Student: How does a nanobody grip a site where greasy side chains lie among charged ones, spread over strands, a helix and loops? The target is a Peptidase M41 FtsH extracellular domain-containing protein from Chamaesiphon polymorphus.

Target sequence: MTIVTIASACDTTFFQKSDSVTNTLAYPEFIAKVKQKQIEKAGISADRTQALVEAKDGKKTIVKLSPDDSQLINILTENAVDIYVIPVRNFNK

Starting nanobody: QVQLVQSGGGLVQAGGSLRLSCAASVRTFSNYLMGWYRQAPGKQRELVADIDTDGSTHYADSGKGRFTISRDNAKNTVYLQMNRLKPEDTAVYYCHAIRVDTPRGVAWGQGTQVTVSS

In silico complex, binder last:
């Protein structure tokens, strides 16, 4: 009932701001690539809503994170991904 | 590499309080997001709380309103104050550190047992 308008709030603004970085990767595909050792670095937003992900071939994508995903850090660590934090202000630039 | 040394766990009755501490061996503690995860028996490790370099905090729903995370950059230490503890809070609690802007992976503490008796 309360979710009808959620789809427009984040995605539209995000795409318009970041076309050069807006290639997005769905969360299940991201996890598959992590397990295949294809991901080198992951910058997690400070609010835990998104990650800037760099593949070993240098490709950068944005992954939308679930607020309830308490396992992401475990998965990234097990697969040797270099993890860091990105302040929210830097995501908006 | 960052080393994290935890203290402050133990056994407490329901309704009680504990304060967990985690001391970091780094020169640049102010550049780390610090936080706590926990792992209850038979469950996956889950986020409890974290605190950013500017002092901004995030809490998982399970401890919101009862737990308070804080940091003392002069002592290179992060704290988790846990009030009104419930048996469901029984877990091993792990401190973690993630560096801002420089990929260094996640550092984890050794874990401390918190047991809340009914």
């Amino acid at each position: 009932m309360t979710i009808v308008t959620i789809a427009s709030a984040c995605d539209t603004t995000f795409f318009q701001k970041s076309d050069s970085v807006t290639n997005t990767l769905a969360y299940p595909e991201f996890i598959a690539k992590v397990k295949q050792k294809q991901i080198e670095k992951a910058g997690i937003s400070a609010d835990r809503t998104q990650a800037l992900v760099e593949a070993k071939d240098g490709k950068k994508t944005i992954v939308k994170l679930s607020p309830d995903d308490s396992q992401l850090i475990n998965i990234l660590t097990e697969n040797a991904v270099d993890i860091y934090v990105i302040p929210v202000r830097n995501f908006n630039k | 590499q960052v080393q994290l040394v935890q203290s402050g766990g133990g056994l407490v009755q329901a309704g009680g309080s504990l304060r967990l501490s985690c001391a970091a061996s780094v020169r640049t503690f102010s550049n780390y997001l610090m936080g706590w995860y926990r792992q209850a028996p038979g469950k996956q490790r889950e986020l409890v709380a974290d605190i950013d370099t500017d002092g901004s905090t995030h809490y998982a729903d399970s401890g919101k309103g009862r737990f308070t995370i804080s940091r003392d950059n002069a002592k290179n230490t992060v704290y988790l104050q846990m009030n009104r503890l419930k048996p469901e809070d029984t877990a091993v609690y792990y401190c973690h550190a993630i560096r801002v802007d420089t990929p260094r992976g996640v550092a984890w503490g050794q874990g401390t047992q918190v047991t809340v008796s009914s």

Tutor: It has to cover nonpolar surface while leaving buried polar groups with partners. Every structure and outcome here is computed, with nothing measured at the bench. Numbering runs sequentially along each chain, without an antibody scheme. Each variant is compared with the template, the best design so far. The starting nanobody has no reliably predicted placement on the target.

Student: What do Ile98Tyr and Asp101Ser do in the binder's CDR3 loop?

Tutor: Computed binding goes down. The pair adds an aromatic ring and removes a negative charge, but neither design docks convincingly, so contacts offer no explanation.

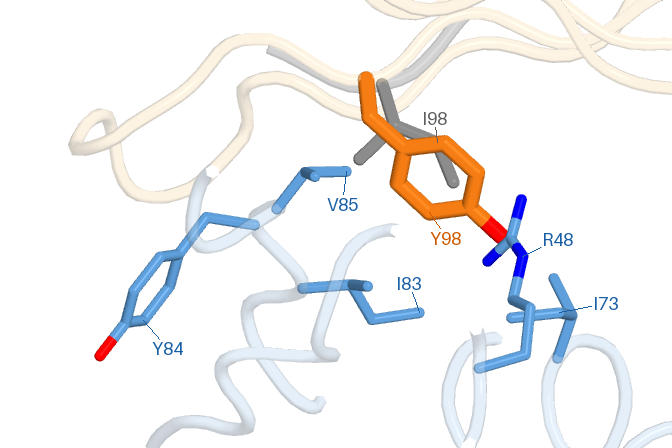
Ile98Tyr, with the old side chain gray, the new one orange, and target Arg48, Ile73, Ile83, Tyr84 and Val85 blue. Throughout, dashed lines are the polar contacts of just the one model drawn; only those that persist from model to model count as bonds in the text.

Student: And Asp50Asn, in CDR2?

Tutor: The calculation is about indifferent. An acid becomes a neutral amide of similar size, the placement stays uncertain, and the template keeps Asp50.

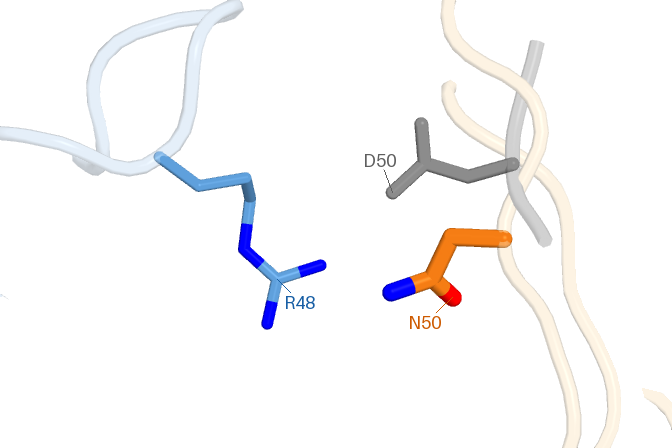
Asp50Asn beside target Arg48.

Student: What about Thr102Leu with Pro103Tyr in CDR3?

Tutor: That pair is disfavored by the calculation. Both side chains grow and proline's backbone restraint disappears, though without a dependable structure neither mutation can be blamed.

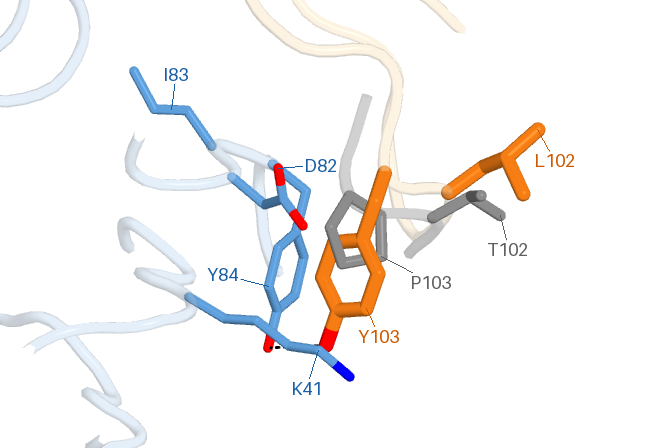
Thr102Leu and Pro103Tyr with target Lys41, Asp82, Ile83 and Tyr84.

Student: How does Ile98Phe fare alone?

Tutor: It lowers computed binding. There are no trustworthy contacts to read, but position 98 may suit a branched aliphatic side chain better than a ring.

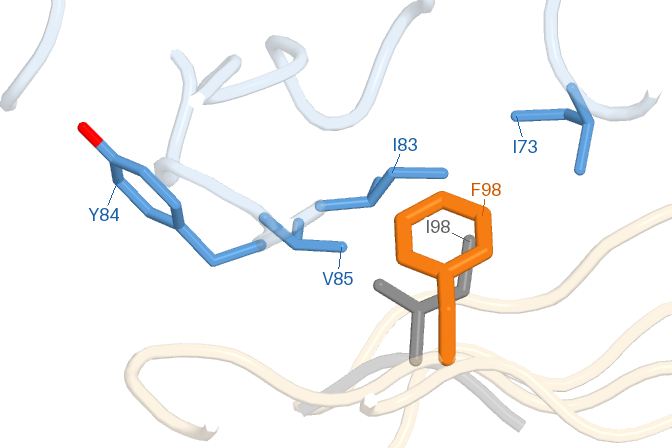
Ile98Phe among target Ile73, Ile83, Tyr84 and Val85.

Student: Suppose Asp50Gly and Asp101Leu come together?

Tutor: The calculation disfavors them. CDR2 and CDR3 each lose an acid, and no clear docking emerges to show why that hurts.

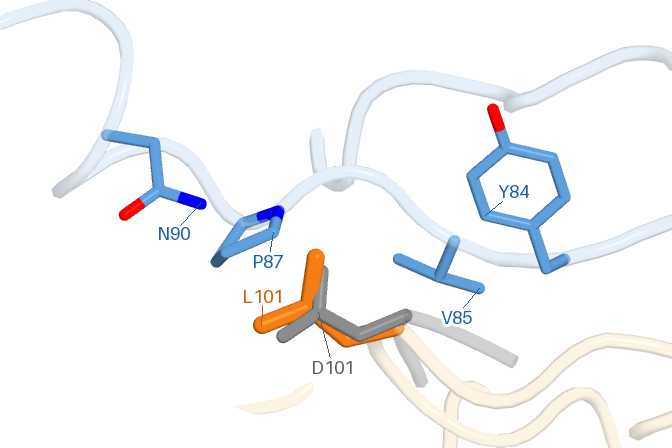
Asp101Leu near target Tyr84, Val85, Pro87 and Asn90.

Student: What happens with Pro103Arg and Arg104Glu?

Tutor: Computed binding falls. CDR3 loses a proline, shifts a positive charge and gains a negative one, but its contacts remain unresolved.

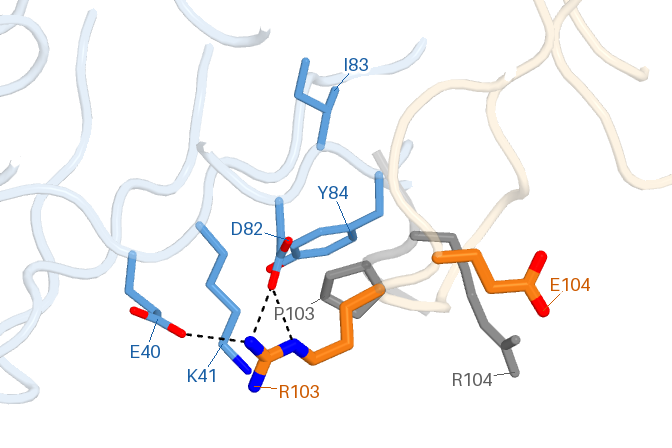
Pro103Arg and Arg104Glu with target Glu40, Lys41, Asp82, Ile83 and Tyr84.

Student: And Arg99His, in the same loop?

Tutor: Computed binding is about level. His99 does show a backbone hydrogen bond with the backbone of target Val85, but such a bond needs no particular side chain. The mutation is not kept.

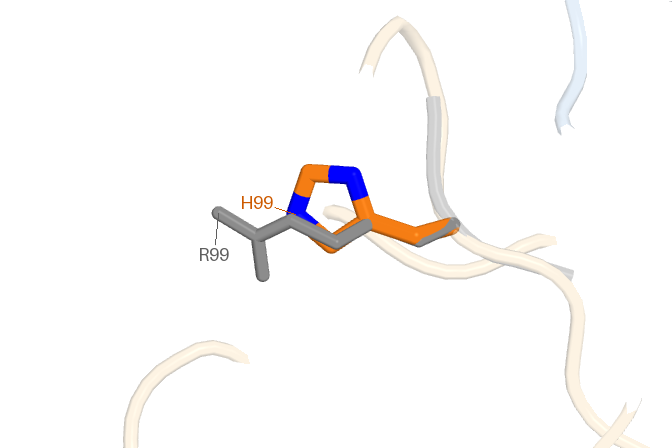
Arg99His, with no target residue near enough to draw.

Student: What does Val106Ile do, further along CDR3?

Tutor: It makes little difference to the calculation. The side chain stays branched and nonpolar, one carbon larger, and the binder's position is still unsettled.

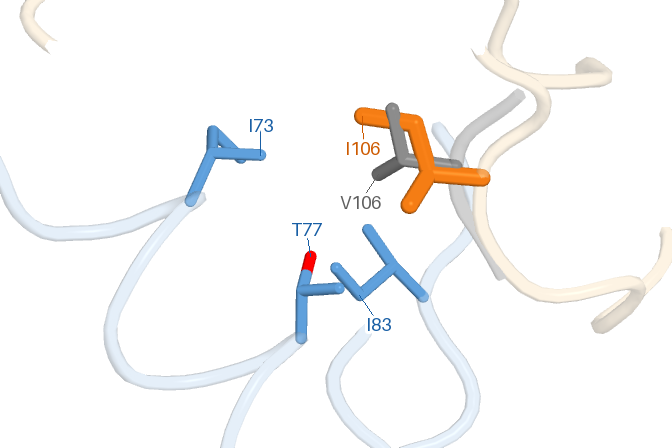
Val106Ile near target Ile73, Thr77 and Ile83.

Student: How about Asp101Gly?

Tutor: Computed binding hardly moves. Removing the acidic side chain yields no definite placement, and the template stands.

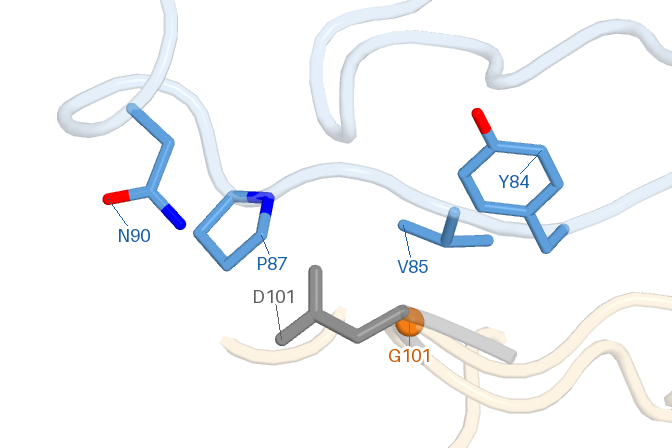
Asp101Gly with target Tyr84, Val85, Pro87 and Asn90.

Student: What if Ile98Phe is paired with Val106Thr?

Tutor: This variant is disfavored by the calculation, with no reliable contacts to say why. Ile98Phe is already unfavorable alone, so the effect of the hydroxyl at 106 is unclear.

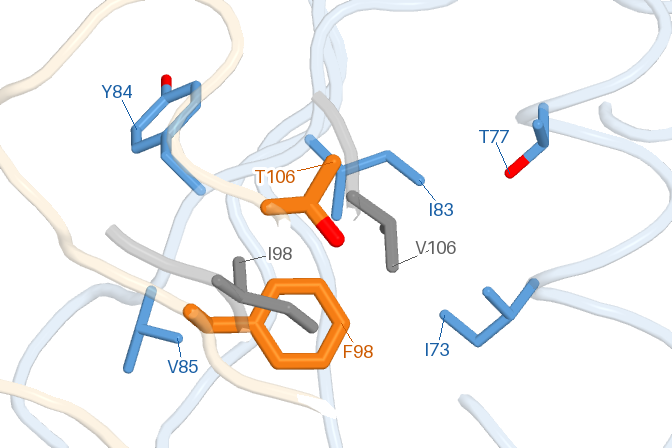
Ile98Phe and Val106Thr with target Ile73, Thr77, Ile83, Tyr84 and Val85.

Student: And Gly105Lys, also in CDR3?

Tutor: Computed binding rises sharply, and this becomes the template. The nanobody now has a well-defined placement, with Lys105 lying against target Ala80 and forming a salt bridge to target Asp82. That charge pair plausibly holds CDR3 in register, as its backbone hydrogen-bonds to the target strand at Ile83 and Val85. Replacing a flexible glycine may also steady the loop.

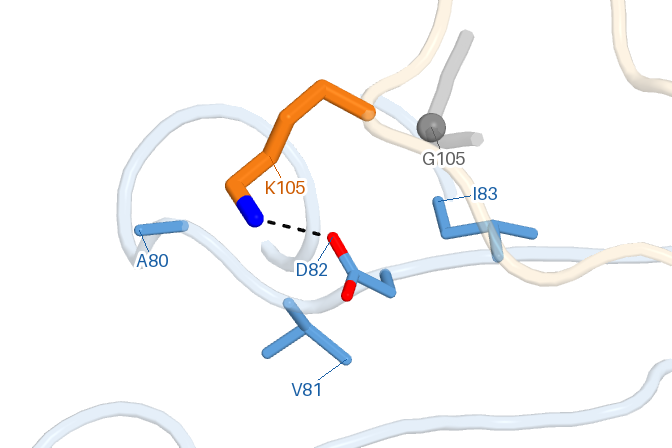
Gly105Lys beside target Ala80, Val81, Asp82 and Ile83.

Student: What does Asp101Gly do on this template?

Tutor: Computed binding stays much the same, so the template is unchanged. Glycine gives up the aspartate's contact with target Pro87 but keeps the backbone hydrogen bond to target Val85. The backbone seems to be what counts here.

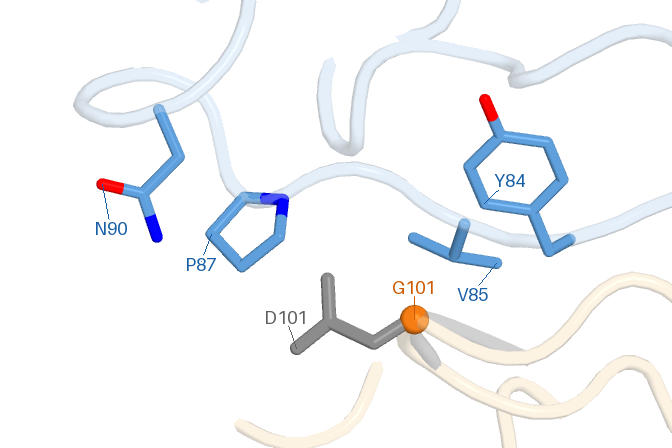
Asp101Gly alongside target Tyr84, Val85, Pro87 and Asn90.

Student: What about Ile98Lys with Arg104Tyr?

Tutor: Computed binding drops steeply, and the defined placement is lost. In the template, Ile98 nestles among target Ile73, Ile83, Tyr84 and Val85, while Arg104 bonds backbone to backbone with target Ile83. Burying a lysine's charge in that nonpolar patch is probably costly, although Tyr104 may share the blame.

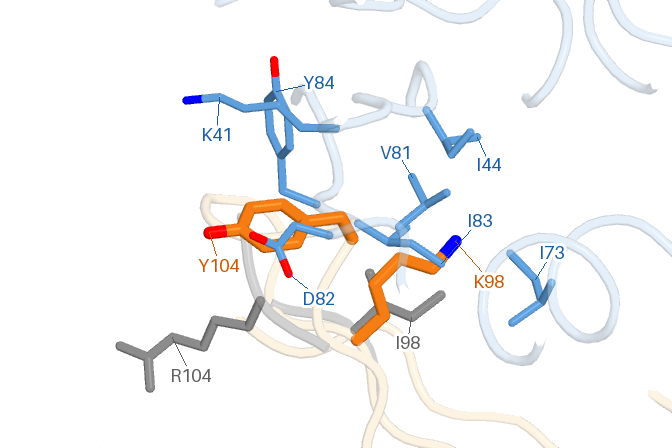
Ile98Lys and Arg104Tyr overlaid on the template's pose, with target residues including Ile73, Asp82, Ile83 and Tyr84.

Student: How does Leu33Pro, in CDR1, come out?

Tutor: The calculation has no real preference, and Leu33 stays. Leucine touches target Arg48 and Val85, whereas proline reaches only Val85, so this position's contact with the arginine appears dispensable.

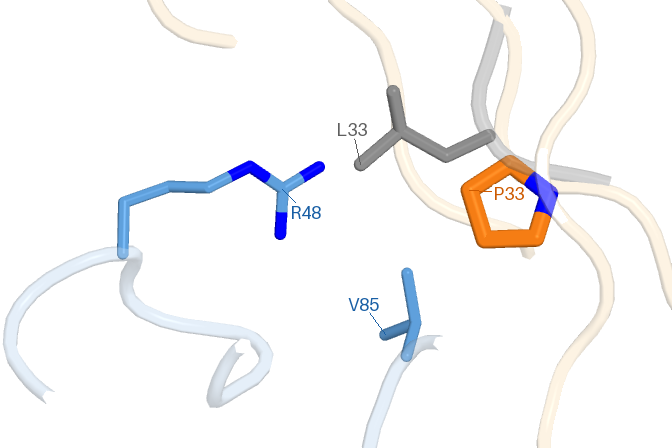
Leu33Pro near target Arg48 and Val85.

Student: And Thr102Val together with Arg104Tyr?

Tutor: Computed binding declines. Either residue at 102 only grazes target Ile83 and Tyr84, and Tyr104 retains the backbone bond to Ile83, so the contacts don't account for it. Losing a positive charge near target Asp82 could matter, but neither mutation is seen alone.

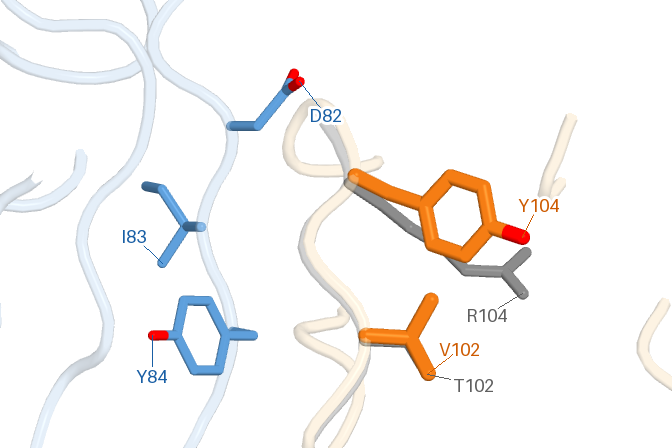
Thr102Val and Arg104Tyr with target Asp82, Ile83 and Tyr84.

Student: What do Asp52Asn and Ser56Asn do in CDR2?

Tutor: They are favored by the calculation, and both enter the template. Asp52 merely brushes target Ala46 and Val85, whereas Asn52 hydrogen-bonds to the backbone of Ala46, in a target loop. An amide can donate a hydrogen bond where a carboxylate cannot, which may explain the gain. Position 56 has no lasting contact before or after, yet the credit belongs to the pair. The improvement comes despite binder Tyr37 losing its hydrogen bond to the backbone of target Ser70.

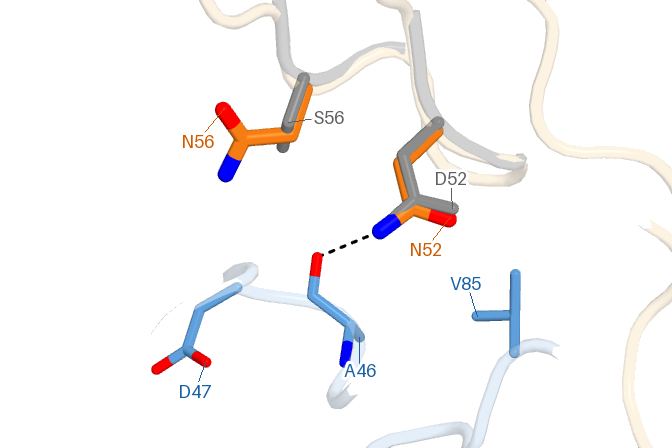
Asp52Asn and Ser56Asn with target Ala46, Asp47 and Val85.

Student: What happens with Arg99Thr and Val100Trp in CDR3?

Tutor: The calculation strongly disfavors them, and the docking becomes uncertain. In the template, Arg99 pairs its backbone with target Val85, and Val100 rests against target Val85 and Pro87. Tryptophan may be too bulky there, or threonine may disturb the pairing; this variant cannot separate the two.

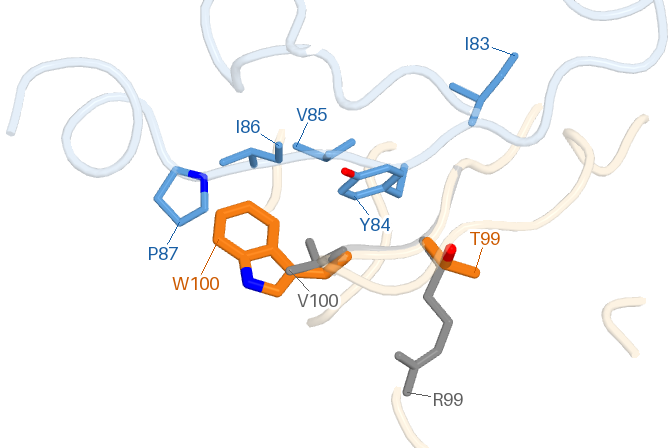
Arg99Thr and Val100Trp along target Ile83 through Pro87.

Student: And His58Lys in CDR2, combined with Asp101Gly?

Tutor: Computed binding goes up, and both are carried forward. Lys58 lies against target Arg48, as the histidine does, while Gly101 keeps the backbone bond to target Val85 and loses the Pro87 contact. The new interactions appear at binder Asn56, which now hydrogen-bonds to Arg48 through both backbone and side chain. Since Asp101Gly alone is neutral on earlier templates, Lys58 may help by adjusting CDR2, but it is never tested separately.

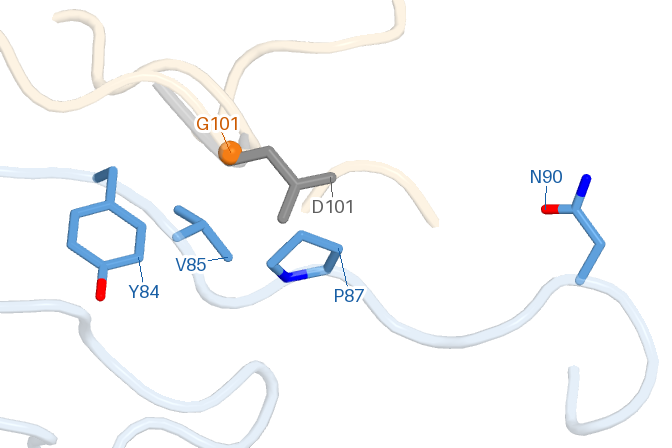
Asp101Gly shown with target Tyr84, Val85, Pro87 and Asn90.

Student: Which design is best overall?

Tutor: The one carrying Asp52Asn, Ser56Asn, His58Lys, Asp101Gly and Gly105Lys. Its computed binding is far above the start's, and its interface is predicted with confidence.

Final nanobody: QVQLVQSGGGLVQAGGSLRLSCAASVRTFSNYLMGWYRQAPGKQRELVADINTDGNTKYADSGKGRFTISRDNAKNTVYLQMNRLKPEDTAVYYCHAIRVGTPRKVAWGQGTQVTVSS

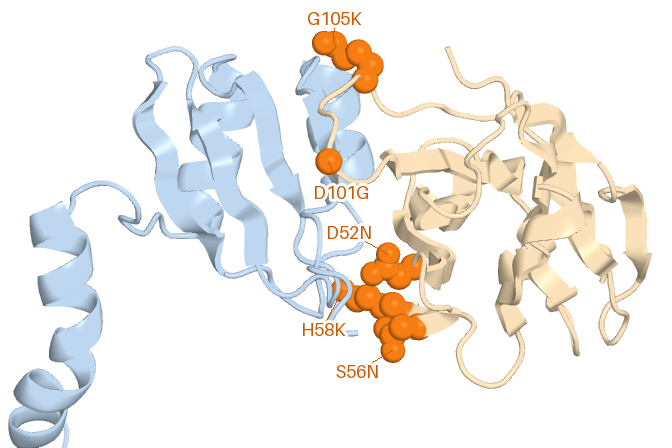
The whole final complex, with the target pale blue, the binder pale orange and the side chains that differ from the start as orange spheres.

Student: So what does this target want from a binder?

Tutor: The predictions favor a CDR3 that runs along the target strand, with the backbones of binder residues 99, 101 and 104 bonding to target Val85 and Ile83. Lysine at 105, opposite target Asp82, gives the clearest single gain, while position 101 needs no side chain.

Beside that strand, the predictions favor moderately sized nonpolar residues. Binder Ile98 and Val106 cover target Ile73 and Ile83, Val100 meets target Val85 and Pro87, and Pro103 meets target Lys41 and Tyr84. Framework residues Tyr37, Arg45, Leu47 and Trp108 engage the target helix and the loop before it, though no variant probes them.

In CDR2, the favored design is polar: Asn52 bonds to the backbone of target Ala46, while Asp50, Asn56 and Lys58 meet target Arg48 through a salt bridge, hydrogen bonds and packing, respectively.

The calculations argue against an aromatic ring at 98. More tentatively, because these mutations come only in pairs, they argue against a charge at 98, great bulk at 100, and replacing Thr102, Pro103 or Arg104.